The target is an SMI1/KNR4 family protein from Bacilli.

Target sequence (residues written without a prefix): MNNIDSIMSKYNKQQVSKIKDFLLSEIDSDNIEETIDFVKSNNQEKMGKFQDILYDGGIYSGLFIEGNQYLISSSNRKVLIIDAVSEENGLDKELTRIECSLEDFTFLLRNIKDVLRYEEF

Starting antibody Fv (heavy chain H: and light chain L:, each numbered sequentially): VH: QVQLVQSGAEVKKPGASVKVSCKAFGYNFESKPIHWVRQAPGQGLEWVGWIFPYNGITNYAQKFQGRVTMTRDTSISTAYMELSRLRSDDTAVYYCARETGIFRRLDIWGQGTMVTVSS VL: DIQMTQSPSSVSASVGDRVTIACRASESISSRLNWYQQRPGKAPQLLIHAASKLQSGVPSRFSGSGSGTDFTLTINSLQPEDFATYYCQQNFSRSPTFGGGTKLEIK

Folding the sequences together gives this model.
């Protein structure tokens, strides 16, 4: 259940590429557990929805952690990863947003080296 | 062994430009943002901006918009900050510093580059 | 930009004293606050991240607390090497900002 193939089978090639780009762009492999704790500690136990992270007029609204390129919203044991820079440049939300469970997110970070080497097929 | 080494001190006249370099050693240069922070003599730290070397995306403090340009050359692991239309209150030590991704903590700092702007 | 206000701007204290330095954000920054120490003539050094987490090698006499808008750095039992200037820095937004600094001087 908690292996790379089972998680990545939920995503198409473009989404897998986006996950890898996120990991390279935002995750310091020297600080994996600190990052997980930070995301968990900023998790809001609201019944909020990920569509509550709205981009309008050059401004994001909602509850999120602002990275260098990506936003991370953690709510209701789910994680939403948003490529904010690509969205600000006009790319459709369906191409810029990845949703995963908090459990899958944690696994991806703890196994970052193997995830980055992951190849479909 | 992780370190940032900056270019040497500069003396400039008002209206000129200065370009400071920051060469990274001992880590994957592309993987971590580089910030520029300045400190005028006897003053506090002032954030100038950051560049993410992986994709070249930058973000500048509003005060420096239109006067600062941050670039990088990944083939030599070097970040640059160029500040134009210099004035005497730009006299400061300019630091580059490495960030650890999402936490934006600046864990490794360069030695600083003194830029003096005088007539 | 999020404004960071430190107080006091300076404090005089003796070796062995307990000192508390305050930092206030102009809007909520959750726990996304770092503390730096700068000794004279040196580059700053990171002490604390995520409001309360000590960097490796930082003595346990340093501690940080707070969330939202109000944060503190506490130094228990001051040592001679602790006389320096301390800066807070928010990392909530992509445009991080520093507080004005607090200079800790020997009494």
């Amino acid at each position: 259940m908690n292996n790379i193939d089972s998680i990545m089978s939920k995503y198409n090639k473009q989404q897998v590429s986006k996950i890898k780009d996120f990991l390279l762009s935002e995750i310091d492999s020297d600080n994996i557990e600190e990052t997980i704790d930070f995301v968990k500690s900023n998790n809001q136990e609201k019944m909020g929805k990920f569509q509550d992270i709205l981009y309008d007029g050059g401004i994001y609204s909602g509850l999120f952690i602002e990275g260098n390129q990506y936003l991370i919203s953690s709510s209701n044991r789910k994680v939403l990863i948003i490529d904010a820079v690509s969205e600000e440049n006009g790319l459709d939300k369906e191409l810029t947003r990845i949703e995963c469970s908090l459990e899958d997110f944690t696994f991806l970070l703890r196994n970052i080296k193997d995830v980055l080497r992951y190849e479909e097929f | 062994q992780v370190q940032l080494v900056q270019s040497g001190a500069e003396v400039k006249k008002p209206g000129a430009s200065v370009k400071v370099s920051c060469k990274a050693f001992g880590y994957n240069f592309e993987s971590k943002p580089i910030h520029w922070v300045r400190q005028a003599p006897g003053q506090g730290l002032e954030w100038v901006g950051w560049i993410f070397p992986y994709n070249g995306i930058t973000n500048y403090a509003q005060k420096f918009q239109g006067r600062v340009t941050m670039t990088r050359d990944t083939s030599i692991s070097t970040a640059y900050m160029e500040l134009s239309r210099l004035r005497s209150d730009d006299t400061a030590v300019y630091y580059c510093a490495r960030e650890t991704g999402i936490f934006r903590r600046l864990d490794i700092w360069g030695q600083g580059t003194m830029v003096t702007v005088s007539s | 930009d999020i404004q960071m206000t430190q107080s006091p701007s300076s404090v005089s204290a003796s070796v062995g004293d307990r000192v508390t330095i305050a930092c206030r954000a102009s809007e909520s920054i959750s726990s996304r606050l770092n503390w730096y120490q700068q000794r004279p003539g040196k580059a700053p050094q990171l002490l604390i991240h995520a409001a309360s987490k000590l960097q490796s090698g930082v003595p346990s006499r340093f501690s940080g607390s707070g969330s939202g808008t109000d944060f503190t750095l506490t130094i228990n039992s001051l040592q001679p090497e602790d006389f320096a200037t301390y800066y807070c820095q928010q990392n909530f937004s992509r445009s991080p900002t520093f507080g004005g600094g607090t200079k800790l001087e020997i009494k």

Every structure and outcome here is a computer prediction, with nothing measured in the lab.

## Step 1: H:F103K, H:R104Y, L:A50V

H:F103 rests on target E34, T35 and F38, H:R104 hydrogen-bonds to the E66–N68 loop, and L:A50 has no steady partner. Should we expect these changes to boost binding?

Result: No, expect a decline. The variant cannot be placed reliably, so no new contacts explain it.

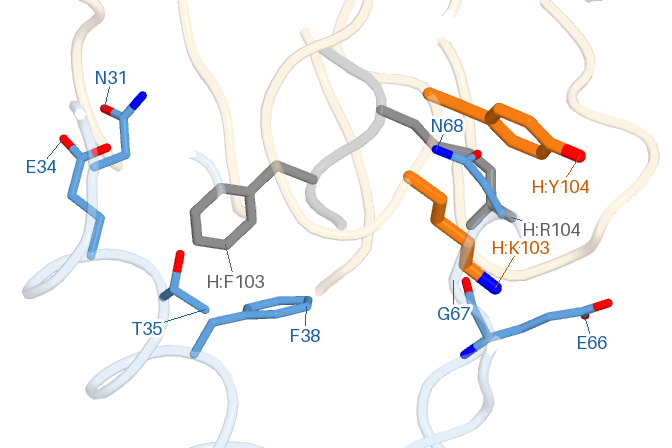
H:F103K and H:R104Y are overlaid on the baseline pose near F38 and N68, with old side chains gray, new ones orange and target residues blue. Only one of the repeated predictions is pictured each time, with dashes for its possible hydrogen bonds; the text follows the consensus of the predictions, so the two can differ.

## Step 2: L:R94F

In CDR-L3, L:R94 lies along E66–N68 and forms salt bridges with E66 and E88. What is the expected effect of phenylalanine here?

Result: It is expected to diminish binding. No dependable pose emerges, but the two glutamates probably need a positive partner.

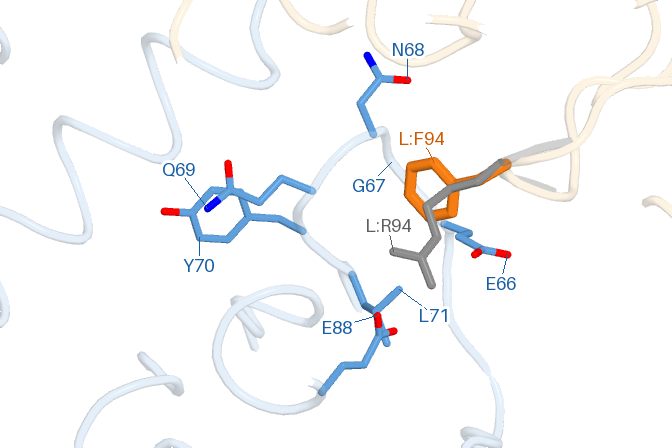
L:R94F is overlaid on the baseline pose near E66 and E88.

## Step 3: H:F103M

In CDR-H3, H:F103 leans on the helix bearing E34, T35 and F38. Does methionine improve predicted affinity?

Result: Yes, predicted affinity improves, and this becomes the baseline. Methionine keeps the same partners, perhaps fitting this pose more flexibly. H:I102 also reaches G67, while H:I57 leaves V85.

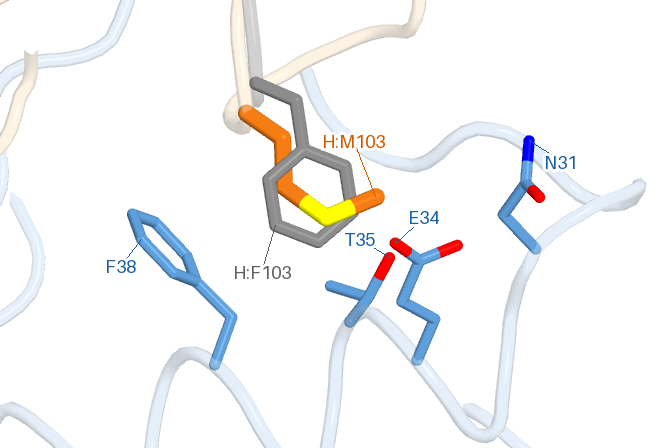
H:F103M is shown beside E34, T35 and F38.

## Step 4: L:R32Y, L:S93R

L:R32 touches F38 and hydrogen-bonds to the E66 backbone, while L:S93 only grazes E66. Is this pair likely to boost binding?

Result: No, expect a decline. The tyrosine meets F38, N42 and I65, and L:R93 forms a salt bridge with E66. These gains may not repay the lost backbone bond.

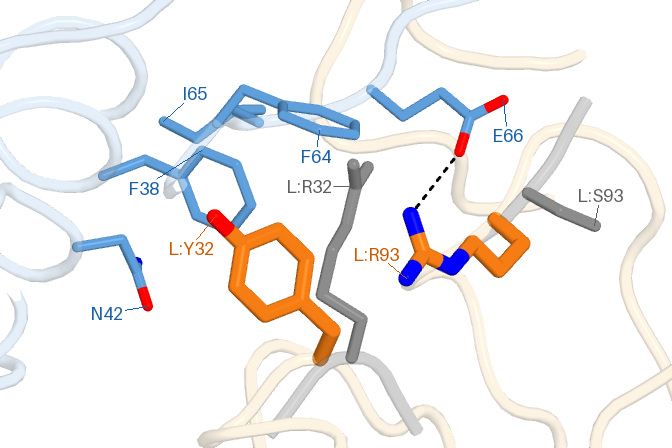
L:R32Y and L:S93R appear with F38, N42, I65 and E66.

## Step 5: H:S31R, H:I102L

H:S31 in CDR-H1 makes no lasting contact. H:I102 bonds to E26, backbone to backbone, and nestles against I65, G67 and I72. What effect should we expect?

Result: Binding is expected to strengthen, and both changes join the baseline. The arginine touches L24 and hydrogen-bonds to the L23 and I27 backbones. The leucine keeps the E26 bond and meets T35, F38 and I72. Either added anchoring or a better hydrophobic fit could be responsible.

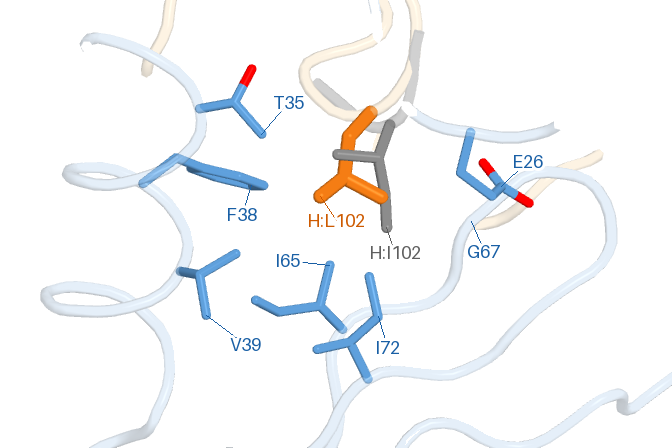
H:I102L is shown among E26, T35, F38 and I72.

## Step 6: H:N55T, H:I57A, L:R94W

H:N55 hydrogen-bonds to Q69, H:I57 brushes it, and L:R94 pairs with E66 and E88. Does replacing all three improve modelled affinity?

Result: No, modelled affinity drops sharply. The pose is uncertain, though step 2 suggests that losing the arginine contributes.

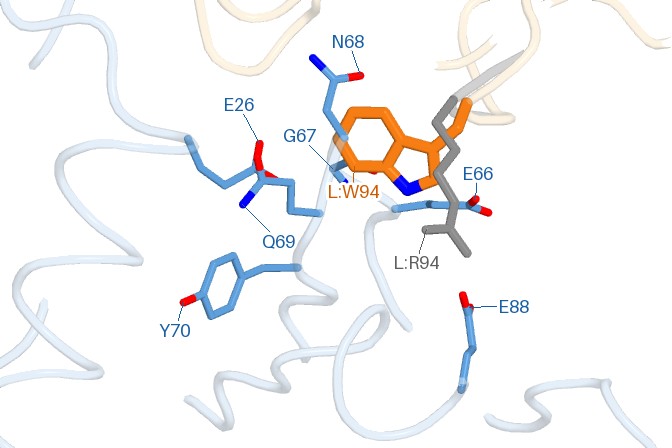
L:R94W is overlaid on the baseline pose near E66, N68 and E88.

## Step 7: H:Y54R, H:E99I

H:Y54 in CDR-H2 rests on L24, and H:E99 in CDR-H3 hydrogen-bonds to N68. Should we expect a boost from these changes?

Result: Yes, a boost is predicted, and both are carried forward. H:R54 keeps L24 and adds a salt bridge with D21. H:I99 only skims N68, which now bonds to the H:T100 backbone. Both changes make the binder more positive, which plausibly suits this acidic surface.

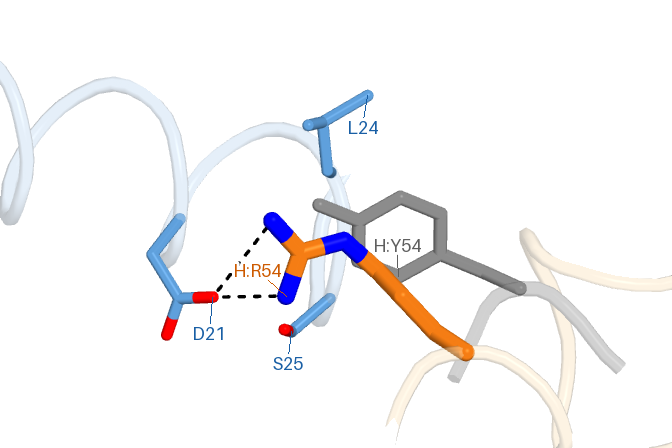
H:Y54R appears beside D21, L24 and S25.

## Step 8: H:P33Y, H:T100F

H:P33 sits against N68, and the H:T100 backbone hydrogen-bonds to it. What should two aromatic rings do to binding?

Result: They are expected to diminish it. The tyrosine keeps N68 and bonds to the S25 backbone, and the phenylalanine meets D28. However, H:L102 loses T35 and I65, suggesting that the added bulk displaces CDR-H3.

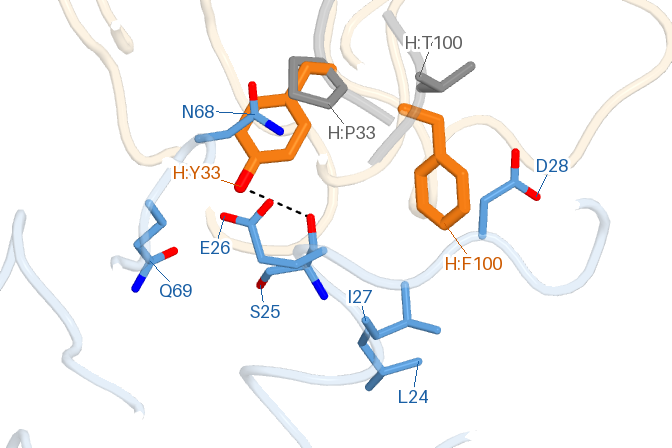
H:P33Y and H:T100F are shown with S25, D28 and N68.

## Step 9: L:H49Y, L:F92H

The framework residue L:H49 hydrogen-bonds to E34, and L:F92 scarcely reaches E66. Do these changes improve computed affinity?

Result: No, computed affinity drops. The tyrosine still bonds to E34, and L:H92 remains marginal. E34 trades its salt bridge from H:R105 to L:K53, and CDR-H3 loses backbone bonds to D28 and N68, which may be the cost.

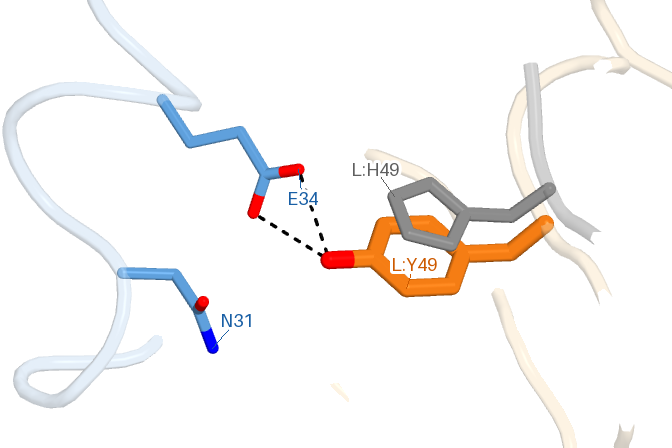
L:H49Y appears near N31 and E34.

## Step 10: H:L102G, L:S30W

H:L102 fits among E26, T35, I65 and I72, while L:S30 lightly touches N42. Can we expect this pair to boost binding?

Result: No, expect a steep decline. The variant has no reliable pose. Glycine would leave the leucine's pocket empty, though the bulky tryptophan may also interfere.

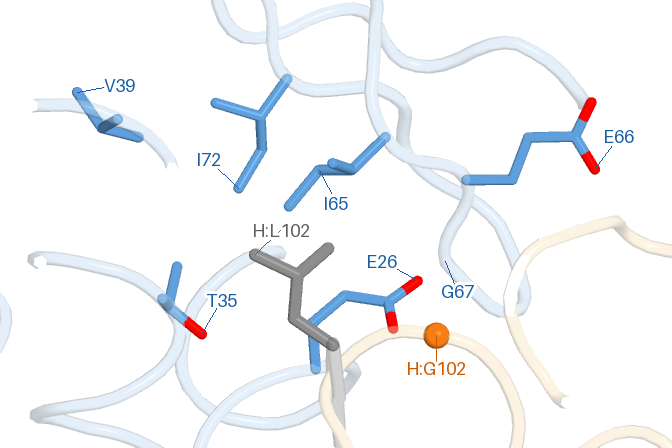
H:L102G is shown with E26, T35, I65 and I72.

## Step 11: H:F52Q, L:H49R

H:F52 lies against S25, and L:H49 hydrogen-bonds to E34. In short, what is the expected effect?

Result: Binding is expected to weaken. The arginine forms a salt bridge with E34, but the glutamine hardly reaches S25. The CDR-H3 backbone bonds to D28 and N68 disappear again, and these losses may outweigh the new charge pair.

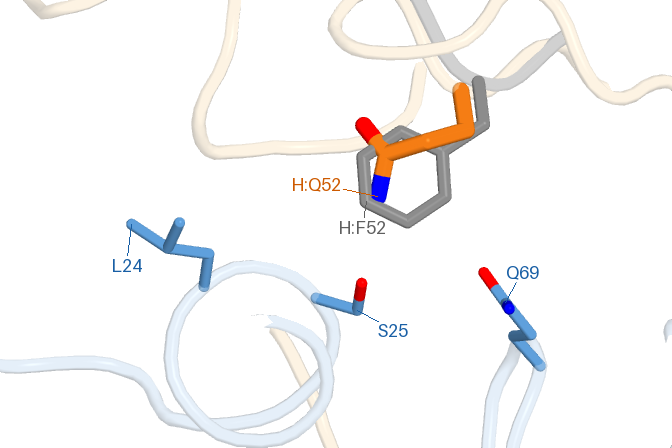
H:F52Q appears beside L24, S25 and Q69.

## Step 12: H:I99Q, L:R94F

H:I99 grazes N68, while L:R94 lines E66–N68 and pairs with E66 and E88. Does predicted affinity improve with these changes?

Result: No, predicted affinity falls a long way. The glutamine hydrogen-bonds to N68, and the phenylalanine stays against E66 without either salt bridge. As in step 2, the missing charge probably matters, although CDR-H3 also loses backbone bonds.

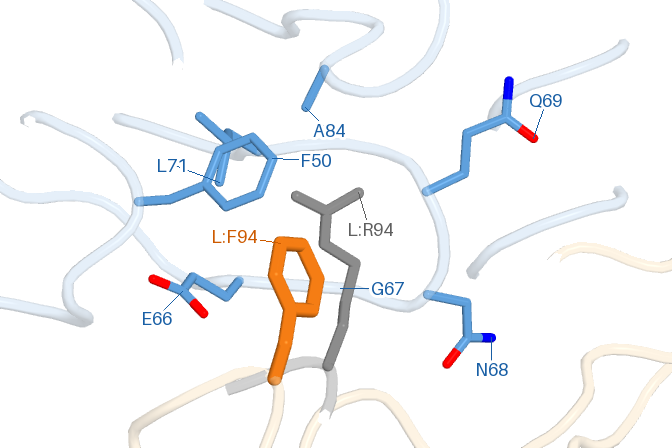
L:R94F is shown near E66, G67 and N68.

## Step 13: H:N55Y

In CDR-H2, H:N55 hydrogen-bonds to Q69. Should we expect tyrosine to boost binding?

Result: No, expect about the same binding, so the baseline stays. Tyrosine keeps the bond and rests on Q69 and V85. Losses elsewhere, including the contact of H:L102 with T35, may cancel that gain.

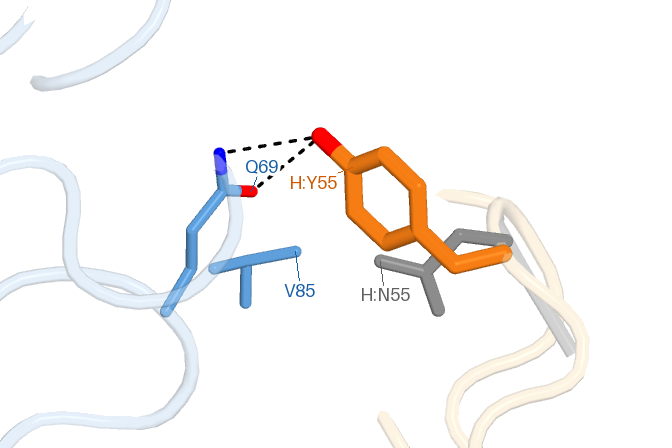
H:N55Y appears with Q69 and V85, with the baseline binder overlaid on the new pose.

## Step 14: H:P33L, H:T100N, H:M103F

H:P33 and the H:T100 backbone engage N68, while H:M103 touches E34 and F38. What effect is expected from changing all three?

Result: They are expected to enhance binding, and all enter the baseline. The pose shifts, H:L33 adds a backbone bond to N68, and H:N100 hydrogen-bonds to D28. H:F103 meets E34, T35 and I65 and bonds to E66, backbone to backbone. Phenylalanine lost to methionine in step 3, so it may suit the new pose or simply be carried by its companions.

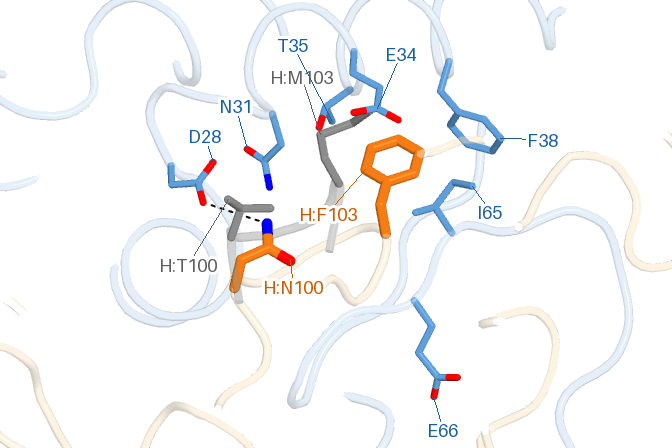
H:M103F and H:T100N are shown with D28, E34, I65 and E66.

## Step 15: H:R54F, L:S56Y

H:R54 pairs with D21 and hydrogen-bonds to Q69, and L:S56 in CDR-L2 bonds to D30. Do aromatic replacements improve modelled affinity?

Result: No, modelled affinity drops. Neither ring finds a steady partner, and H:N100 loses D28. These acidic sites seem to prefer polar partners.

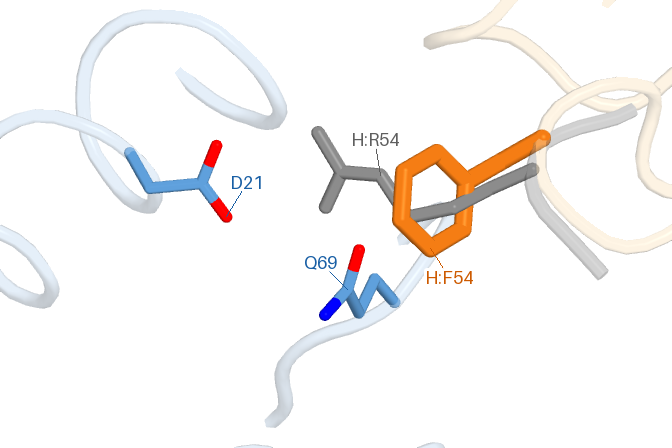
H:R54F appears beside D21 and Q69.

## What the predictions favor

The best design ranks far above the start and carries H:S31R, H:P33L, H:Y54R, H:E99I, H:T100N and H:I102L.

Its sequence: VH: QVQLVQSGAEVKKPGASVKVSCKAFGYNFERKLIHWVRQAPGQGLEWVGWIFPRNGITNYAQKFQGRVTMTRDTSISTAYMELSRLRSDDTAVYYCARINGLFRRLDIWGQGTMVTVSS VL: DIQMTQSPSSVSASVGDRVTIACRASESISSRLNWYQQRPGKAPQLLIHAASKLQSGVPSRFSGSGSGTDFTLTINSLQPEDFATYYCQQNFSRSPTFGGGTKLEIK

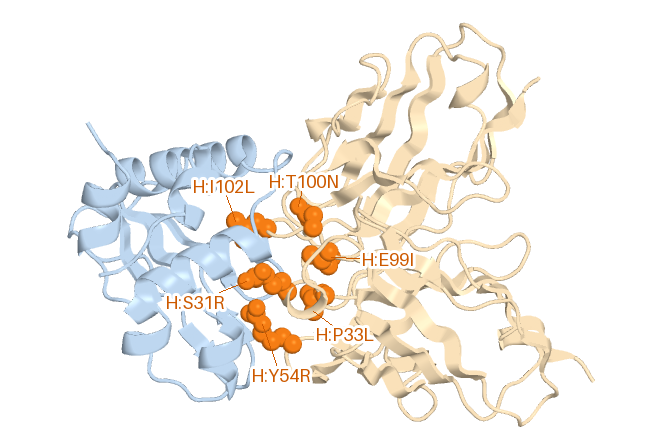
The final complex shows the target in pale blue, the binder in pale orange and side chains that differ from the start as orange spheres.

The predictions favor a hydrophobic CDR-H3 tip, with H:L102 among F22, T35, I65 and I72, and methionine or phenylalanine at H:103 against the E34 helix.

Around that tip they favor positive charges facing the target's acids: H:R31 and H:R54 at D21, H:R105 at E34, and L:R94 at E66 and E88. Of these, only L:R94 is tested alone. Small polar residues, H:N100 and L:S56, serve D28 and D30, while aliphatic H:L33 and H:I99 flank N68.

Although most changes come in groups, the predictions argue against replacing L:R94 or H:R54 with aromatic rings, stripping the side chain from H:102, crowding H:33 and H:100 with rings, or gaining a contact at the expense of CDR-H3's backbone hydrogen bonds.